The target is a NIPSNAP domain-containing protein from Paenibacillus.

Target sequence: MNKVFVEYRIDGEAREDYLQFMQSMGEGARFELYEGTDQPNLFVELWSGLDKEGYLRLKEERLNEETGPWAKLNGMVSGGKDKVHIWHFQKVR

Starting antibody Fv, numbered sequentially along each chain: VH: QVQLVQSGAEVKKPGASVKVSCKASGYTFTKSDINWVRQAPGQGLEWIGWILINLDITKYNEKFKGRVTMTRDTSISTAYMELSRLRSDDTAVYYCATRNLSEPSSLEYWGQGTLVTVSS VL: DIQMTQSPSSLSASVGDRVTITCKASQNGLSYVAWFQQKPGKAPKALIYSDDKLQSGVPSRFSGSGSGTDFTLTISSLQPEDFATYYCQQSDLGRITFGQGTKLEIK

A model of the two together, with the target as the first chain:
């Protein structure tokens, strides 16, 4: 089963707004949201069951939306959208 | 008790604009989204877009992009949907709807609907 | 965008019948599926969320199932109040799509 990881750090000042955004946007969505236990405001989205086409759709939307909700999220990210890291992993064991 | 109350029916001519209001009560308005959904006579449900109230973030169905604007006034717990350049096929009942924020669900609470009639 | 195609578009059934309505997505969505019931002149009512979970106050004769692209709403024993139009709904990266609806009528 393949996974997509989306990783970024949120500006501390944006944390509350970010969590509210993800509560609304993430409701009903097929991903889990994690925060670093020793790294405050470092978040990982874990998406399950995405094939390569789904991964490329997610990546395009997350990184190339100019005025929509994902563009607003990227404005909350420390270092902006260039620091939103998205990878498609396959299970090894 | 969550309640969404919409503005009254409207009759418009082609080319005009309409602005429908949706007043919320019984929950924390700023911790919610408002979705707008329409239904033409005898037809199914069509999603127009949503607005995330606190952050003023919108997402529109591409079909309506360029013709729709969603706004809100948090001081009176009211969301608005404005549709411009109206055509006869925009005749529909327009609903606002929101989610139950304590459970993972879609569109649990709905307004009563607003009939918009576009005719010459 | 994901397209949601319901089957059948309409059906007739009797009180007590078991009814199955299906919904097929054009591709795997990134969200769970929900189901709605709508009676004439009324706003839609949520029945099922997260593919298979009942909304509060919805009778247990309603059930949802499915995964991937194929989803099903089942009514195990129809009651008179169940004659209505049913819609499936899915989200994809914040975009919401409804199925075209299934009208359930008295036979």
């Amino acid at each position: 089963m393949n996974k997509v990881f989306v990783e970024y750090r949120i500006d501390g000042e944006a944390r509350e707004d970010y969590l509210q955004f993800m509560q609304s946007m993430g409701e009903g969505a097929r991903f889990e949201l994690y925060e670093g236990t020793d790294q405050p405001n470092l978040f990982v989205e874990l998406w399950s069951g995405l094939d390569k086409e789904g991964y490329l759709r997610l990546k395009e939307e997350r990184l190339n939306e100019e005025t929509g909700p994902w563009a607003k999220l990227n404005g909350m990210v420390s270092g902006g959208k260039d620091k939103v890291h998205i990878w498609h992993f396959q299970k090894v064991r | 008790q969550v309640q969404l109350v919409q503005s009254g029916a409207e009759v418009k001519k082609p080319g005009a604009s309409v602005k429908v209001s949706c007043k919320a009560s019984g929950y924390t308005f700023t911790k919610s989204d408002i979705n707008w959904v329409r239904q033409a006579p005898g037809q199914g449900l069509e999603w127009i877009g949503w607005i995330l109230i606190n952050l003023d973030i919108t997402k529109y169905n591409e079909k309506f992009k360029g013709r729709v604007t969603m706004t809100r006034d948090t001081s009176i717990s009211t969301a608005y949907m404005e549709l411009s350049r109206l055509r006869s096929d925009d005749t529909a009942v327009y609903y606002c709807a929101t989610r139950n924020l304590s459970e993972p669900s879609s569109l649990e609470y709905w307004g009563q609907g607003t009939l918009v009639t576009v005719s010459s | 965008d994901i397209q949601m195609t319901q089957s059948p578009s309409s059906l007739s059934a009797s009180v007590g019948d078991r009814v199955t309505i299906t919904c097929k997505a054009s591709q795997n969505g990134l969200s769970y599926v929900a189901w709605f019931q709508q009676k004439p002149g009324k706003a839609p009512k949520a029945l099922i969320y997260s593919d298979d979970k009942l909304q509060s106050g919805v009778p247990s004769r309603f059930s949802g199932s499915g995964s991937g692209t194929d989803f099903t709403l089942t009514i195990s024993s129809l009651q008179p109040e169940d004659f209505a139009t049913y819609y499936c709904q899915q989200s994809d990266l914040g975009r919401i799509t409804f199925g075209q609806g299934t009208k359930l009528e008295i036979k």

All structures and binding effects described here come from computation rather than measurement.

## Light-chain L30F

Relative to the parent, here the starting design, light-chain L30F seems to leave predicted complex formation unaffected. Leu30, in CDR-L1, forms a backbone-to-backbone hydrogen bond with target Arg30 and rests against target Trp47 and Leu50. Phenylalanine keeps these contacts and extends to target Gly54, Arg57 and Leu58. However, light-chain Arg95 now lies near target Arg57, and repulsion between them may offset the added packing. The parent is retained.

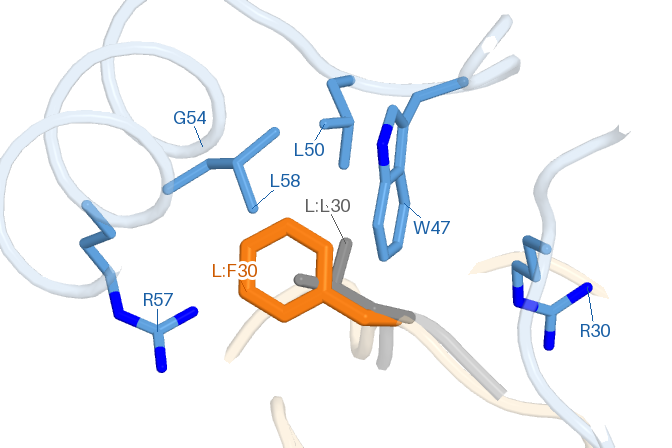
Light-chain L30F with target Arg30, Trp47, Leu50, Gly54, Arg57 and Leu58, showing the old side chain in gray, the new one in orange and target residues in blue. Dashes in these pictures mark polar contacts in a single prediction; a bond that most other predictions lack is treated as absent in the text.

## Heavy-chain L101V

Our model suggests that heavy-chain L101V does not affect recognition of the target. Leu101, in CDR-H3, hydrogen-bonds through its backbone to target Gln23, which valine only grazes. Elsewhere, light-chain Asn28 gains a hydrogen bond to target Asp51. Either the lost bond matters little or the new one compensates. Leucine stays.

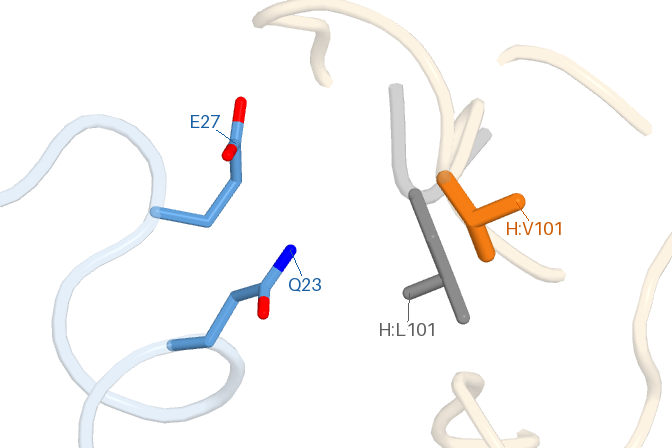
Heavy-chain L101V with target Gln23 and Glu27.

## Light-chain L93S

When light-chain L93S is modeled, the complex is destabilized. Leu93, in CDR-L3, lies against target Leu58 and Glu61, and serine trades this packing for a hydrogen bond to Glu61. New hydrogen bonds appear elsewhere, but heavy-chain Trp50 loses contact with target Pro69, and heavy-chain Lys59 loses its salt bridge to target Glu65. The polar gains apparently cannot replace what leucine provides, and the mutant is set aside.

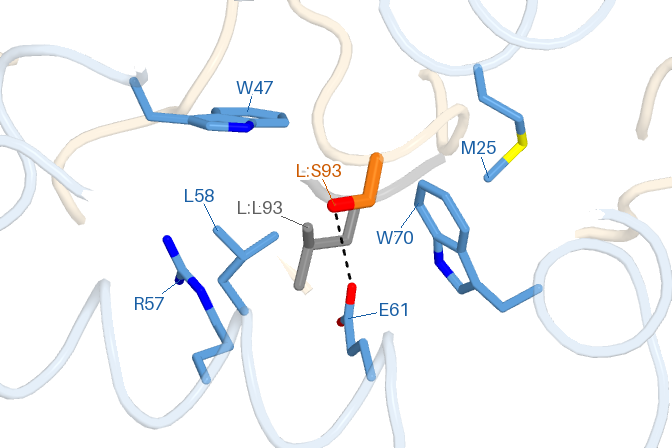
Light-chain L93S with nearby target residues, including Trp47, Leu58, Glu61 and Trp70.

## Light-chain L93G

Light-chain L93G is predicted to be strongly unfavorable for binding. With no side chain, Gly93 hardly reaches target Glu61, and light-chain Asp92 now sits near that like-charged residue. Together with the serine mutant, this suggests that position 93 needs nonpolar bulk to cover the target helix. Leu93 is kept.

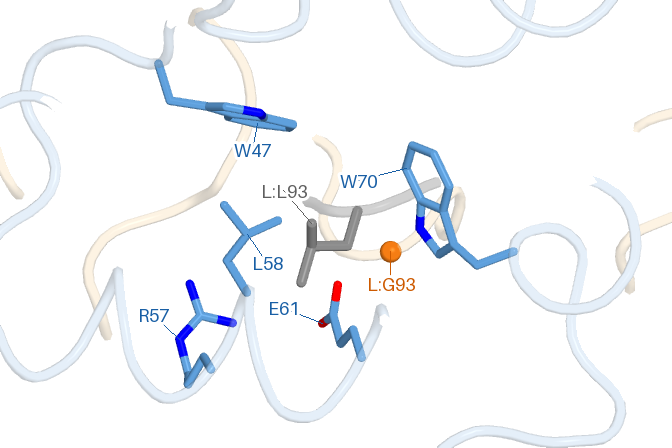
Light-chain L93G with nearby target residues, including Arg57, Leu58 and Glu61.

## Light-chain R95Y

Carrying light-chain R95Y, the modeled complex appears less stable than that of the parent. Arg95, in CDR-L3, forms a salt bridge with target Glu61, whereas the uncharged tyrosine finds no lasting partner. Light-chain Leu30 also loses contact with target Trp47. The missing charge pair is the likeliest cause, and arginine remains.

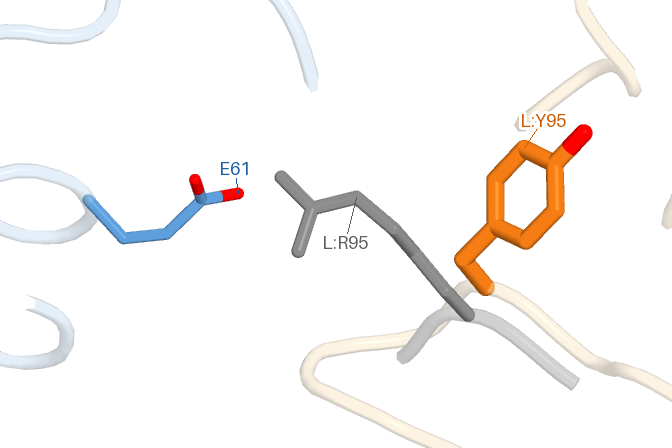
Light-chain R95Y with target Glu61.

## Light-chain L30Y

Relative to the parent, light-chain L30Y seems to favor complex formation in the model. Tyrosine preserves leucine's contacts with target Arg30, Trp47 and Leu50, reaches Gly54 and Leu58, and hydrogen-bonds to the Gly54 backbone. Around target Arg57, light-chain Asp1 gains a salt bridge, light-chain Gln27 loses a hydrogen bond, and light-chain Arg95 brings its like charge close.

Phenylalanine offers a similar ring without predicted benefit, so the hydroxyl group probably makes the difference by anchoring the ring to the target backbone. This mutant becomes the parent.

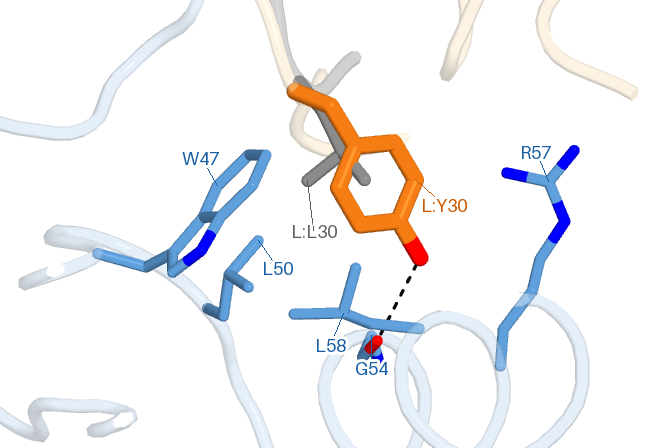
Light-chain L30Y with target Trp47, Leu50, Gly54, Arg57 and Leu58.

## Light-chain G29W

Our model suggests that light-chain G29W severely hinders recognition of the target. Gly29, in CDR-L1, only skims target Arg30 and Leu50, and tryptophan adds no packing. Although heavy-chain Arg99 gains a salt bridge to target Glu27, light-chain Tyr30 loses contact with target Gly54, and light-chain Leu93 loses a backbone hydrogen bond to target Trp70. Glycine may permit a loop shape that positions Tyr30, and it is retained.

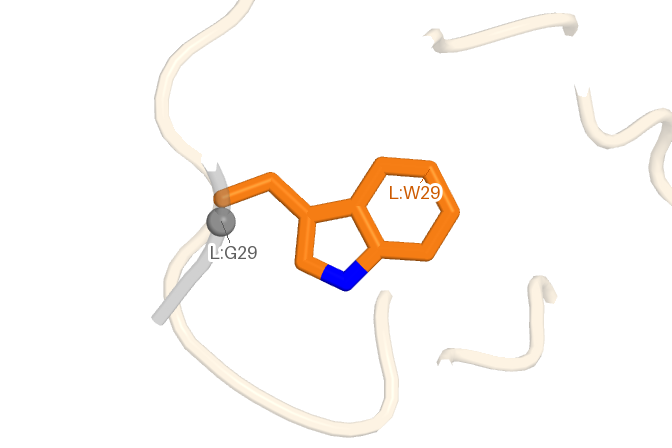
Light-chain G29W, with no target residue near enough to be drawn.

## Light-chain S31T

When light-chain S31T is modeled, the complex is greatly destabilized. Threonine keeps the hydrogen bond from the Ser31 backbone to target Arg30. However, neighboring Tyr30 loses its backbone pairing with target Arg30 and its contact with target Trp47, and the salt bridge from light-chain Asp1 disappears. The added methyl group may disturb how CDR-L1 sits. The substitution is dropped.

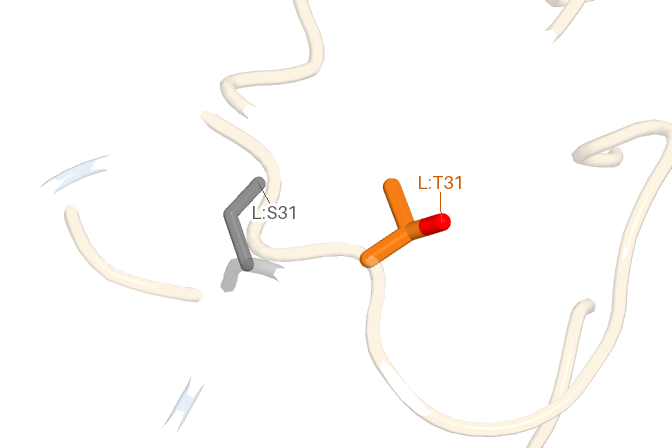
Light-chain S31T, with the parent laid onto the new pose and no target residue near enough to be drawn.

## Heavy-chain L55R

Heavy-chain L55R is predicted to be highly unfavorable for binding. Leu55, in CDR-H2, nestles against target Asp17 and Phe21. The mutant cannot be placed reliably, so its contacts are unknown. A charged side chain plausibly suits the phenylalanine surface poorly, even with an aspartate nearby. The parent stands.

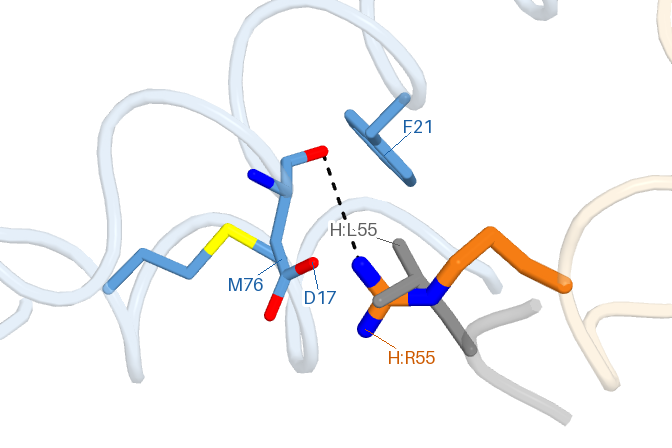
Heavy-chain L55R with target Asp17, Phe21 and Met76.

## Light-chain S31Y

Carrying light-chain S31Y, the modeled complex appears far less stable than that of the parent. Tyrosine keeps the backbone bond to target Arg30, lies along target Glu27, Gly28 and Ala29, and hydrogen-bonds to the backbone of target Met25. Meanwhile, heavy-chain Arg99, light-chain Asp1 and light-chain Leu93 lose polar links to target Ser24, Arg57 and Trp70, respectively. Accommodating the ring seems to cost more across the interface than it gains locally. Serine stays.

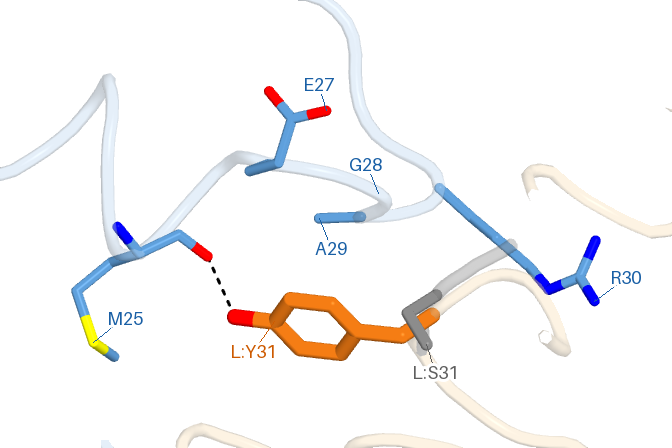
Light-chain S31Y with target Met25, Glu27, Gly28, Ala29 and Arg30.

## Light-chain S31W

Relative to the parent, light-chain S31W seems to disfavor predicted complex formation. Tryptophan retains the backbone bond to target Arg30 and adds packing with target Gly28, Ala29 and Trp47, but the links from light-chain Asp1 and Leu93 to target Arg57 and Trp70 are again lost. Its penalty is smaller than that of threonine or tyrosine, so size alone cannot explain this position. The mutant is not carried forward.

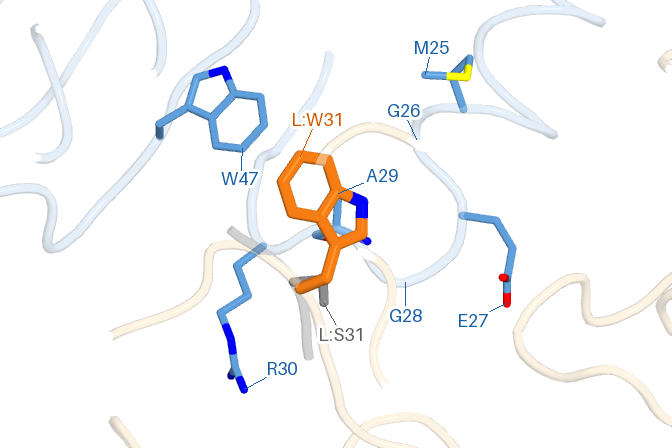
Light-chain S31W with nearby target residues, including Gly28, Ala29, Arg30 and Trp47.

## Light-chain Y32M

Our model suggests that light-chain Y32M enhances recognition of the target. Like Tyr32, methionine pairs its backbone with that of target Gly28 and lies against target Gly28 and Arg30. Elsewhere, light-chain Asn28 gains a hydrogen bond to the backbone of target Gly49. A slimmer, flexible side chain may let CDR-L1 settle more comfortably, though the nearly unchanged contacts leave the cause uncertain. This mutant, which also carries L30Y, becomes the parent.

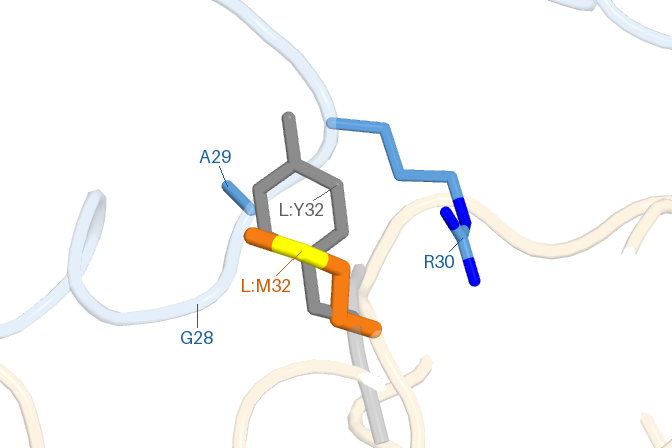
Light-chain Y32M with target Gly28, Ala29 and Arg30.

## Heavy-chain N54G

When heavy-chain N54G is modeled, the complex is stabilized. Asn54, in CDR-H2, touches and hydrogen-bonds to target Gln20. Glycine largely gives up this contact, but neighboring Leu55 now packs against Gln20. An exposed hydrogen bond often contributes little because water competes for it, and glycine may help the loop turn so that leucine fits better. The substitution joins the parent.

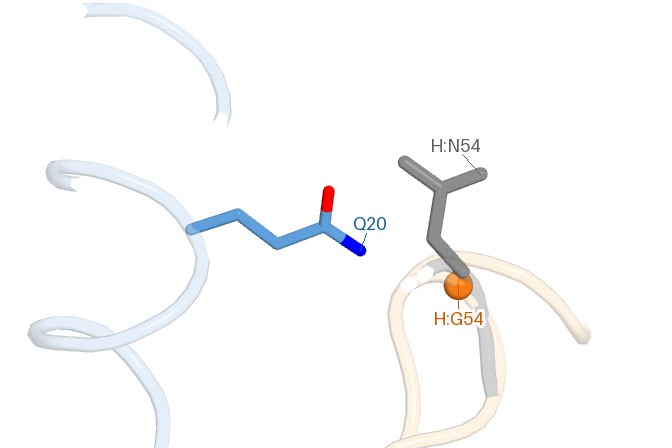
Heavy-chain N54G with target Gln20.

## Light-chain S31A

Light-chain S31A is predicted to be markedly unfavorable for binding. The backbone bond to target Arg30 persists. Light-chain Asp1 loses its salt bridge to target Arg57, while light-chain Gln27 regains contact there and heavy-chain Lys59 pairs with target Glu61. These exchanges do not explain so large a penalty. Since smaller and larger replacements both fare worse, serine's combination of compactness and a hydroxyl may support the loop's shape. Ser31 is kept.

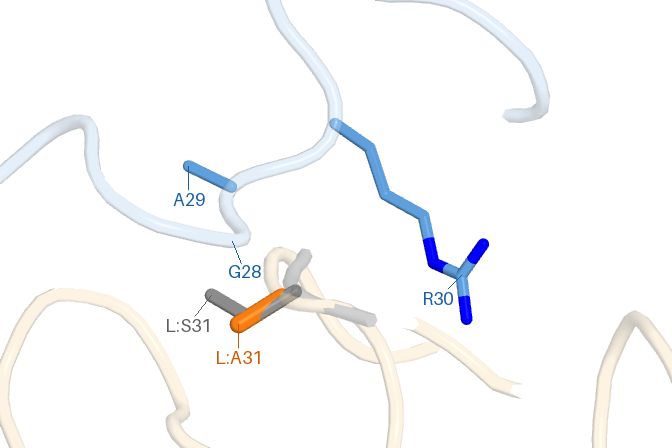
Light-chain S31A with target Gly28, Ala29 and Arg30.

## Light-chain D92E

Carrying light-chain D92E, the modeled complex appears less stable than that of the parent. Both acids at this CDR-L3 position form a salt bridge with target Arg57. With glutamate, light-chain Asp1 loses its own bridge to that arginine, while light-chain Gln27 bonds to it and heavy-chain Lys59 pairs with target Glu61. The longer side chain may fit this polar cluster less well, and aspartate is retained.

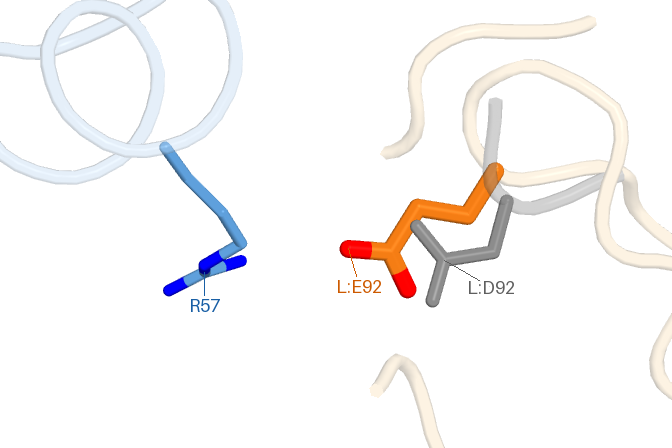
Light-chain D92E with target Arg57.

## The resulting design

The best design combines light-chain L30Y and Y32M with heavy-chain N54G. It has a confidently modeled interface and is predicted to bind much better than the starting antibody.

Final sequence: VH: QVQLVQSGAEVKKPGASVKVSCKASGYTFTKSDINWVRQAPGQGLEWIGWILIGLDITKYNEKFKGRVTMTRDTSISTAYMELSRLRSDDTAVYYCATRNLSEPSSLEYWGQGTLVTVSS VL: DIQMTQSPSSLSASVGDRVTITCKASQNGYSMVAWFQQKPGKAPKALIYSDDKLQSGVPSRFSGSGSGTDFTLTISSLQPEDFATYYCQQSDLGRITFGQGTKLEIK

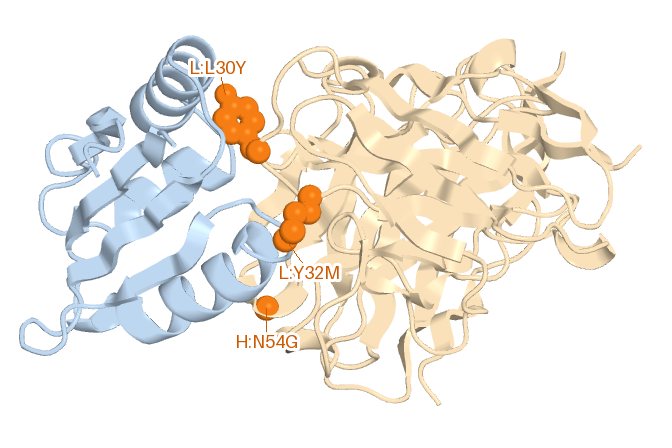
The whole final complex, with the target in pale blue, the binder in pale orange and side chains that differ from the start as orange spheres.

The predictions favor a CDR-L1 that pairs its backbone with target Gly28 and Arg30. Within this light-chain loop they prefer glycine at 29, serine at 31, methionine over tyrosine at 32, and tyrosine at 30, whose ring meets target Trp47 and Leu50 and which hydrogen-bonds to target Gly54. In CDR-L3, they favor the short acid Asp92 opposite target Arg57, nonpolar Leu93 against target Leu58, and positive Arg95 opposite target Glu61.

On the heavy chain, the predictions favor glycine at 54 beside a nonpolar Leu55. Heavy-chain Trp50, Leu52 and Ile57, which are not varied here, complete the nonpolar cover over target Phe21, Met25 and Pro69, while heavy-chain position 101 tolerates valine. The changes to avoid are arginine at heavy-chain 55 and, on the light chain, bulk at 29, replacement of Ser31, a longer acid at 92, a small residue at 93 and loss of the charge at 95.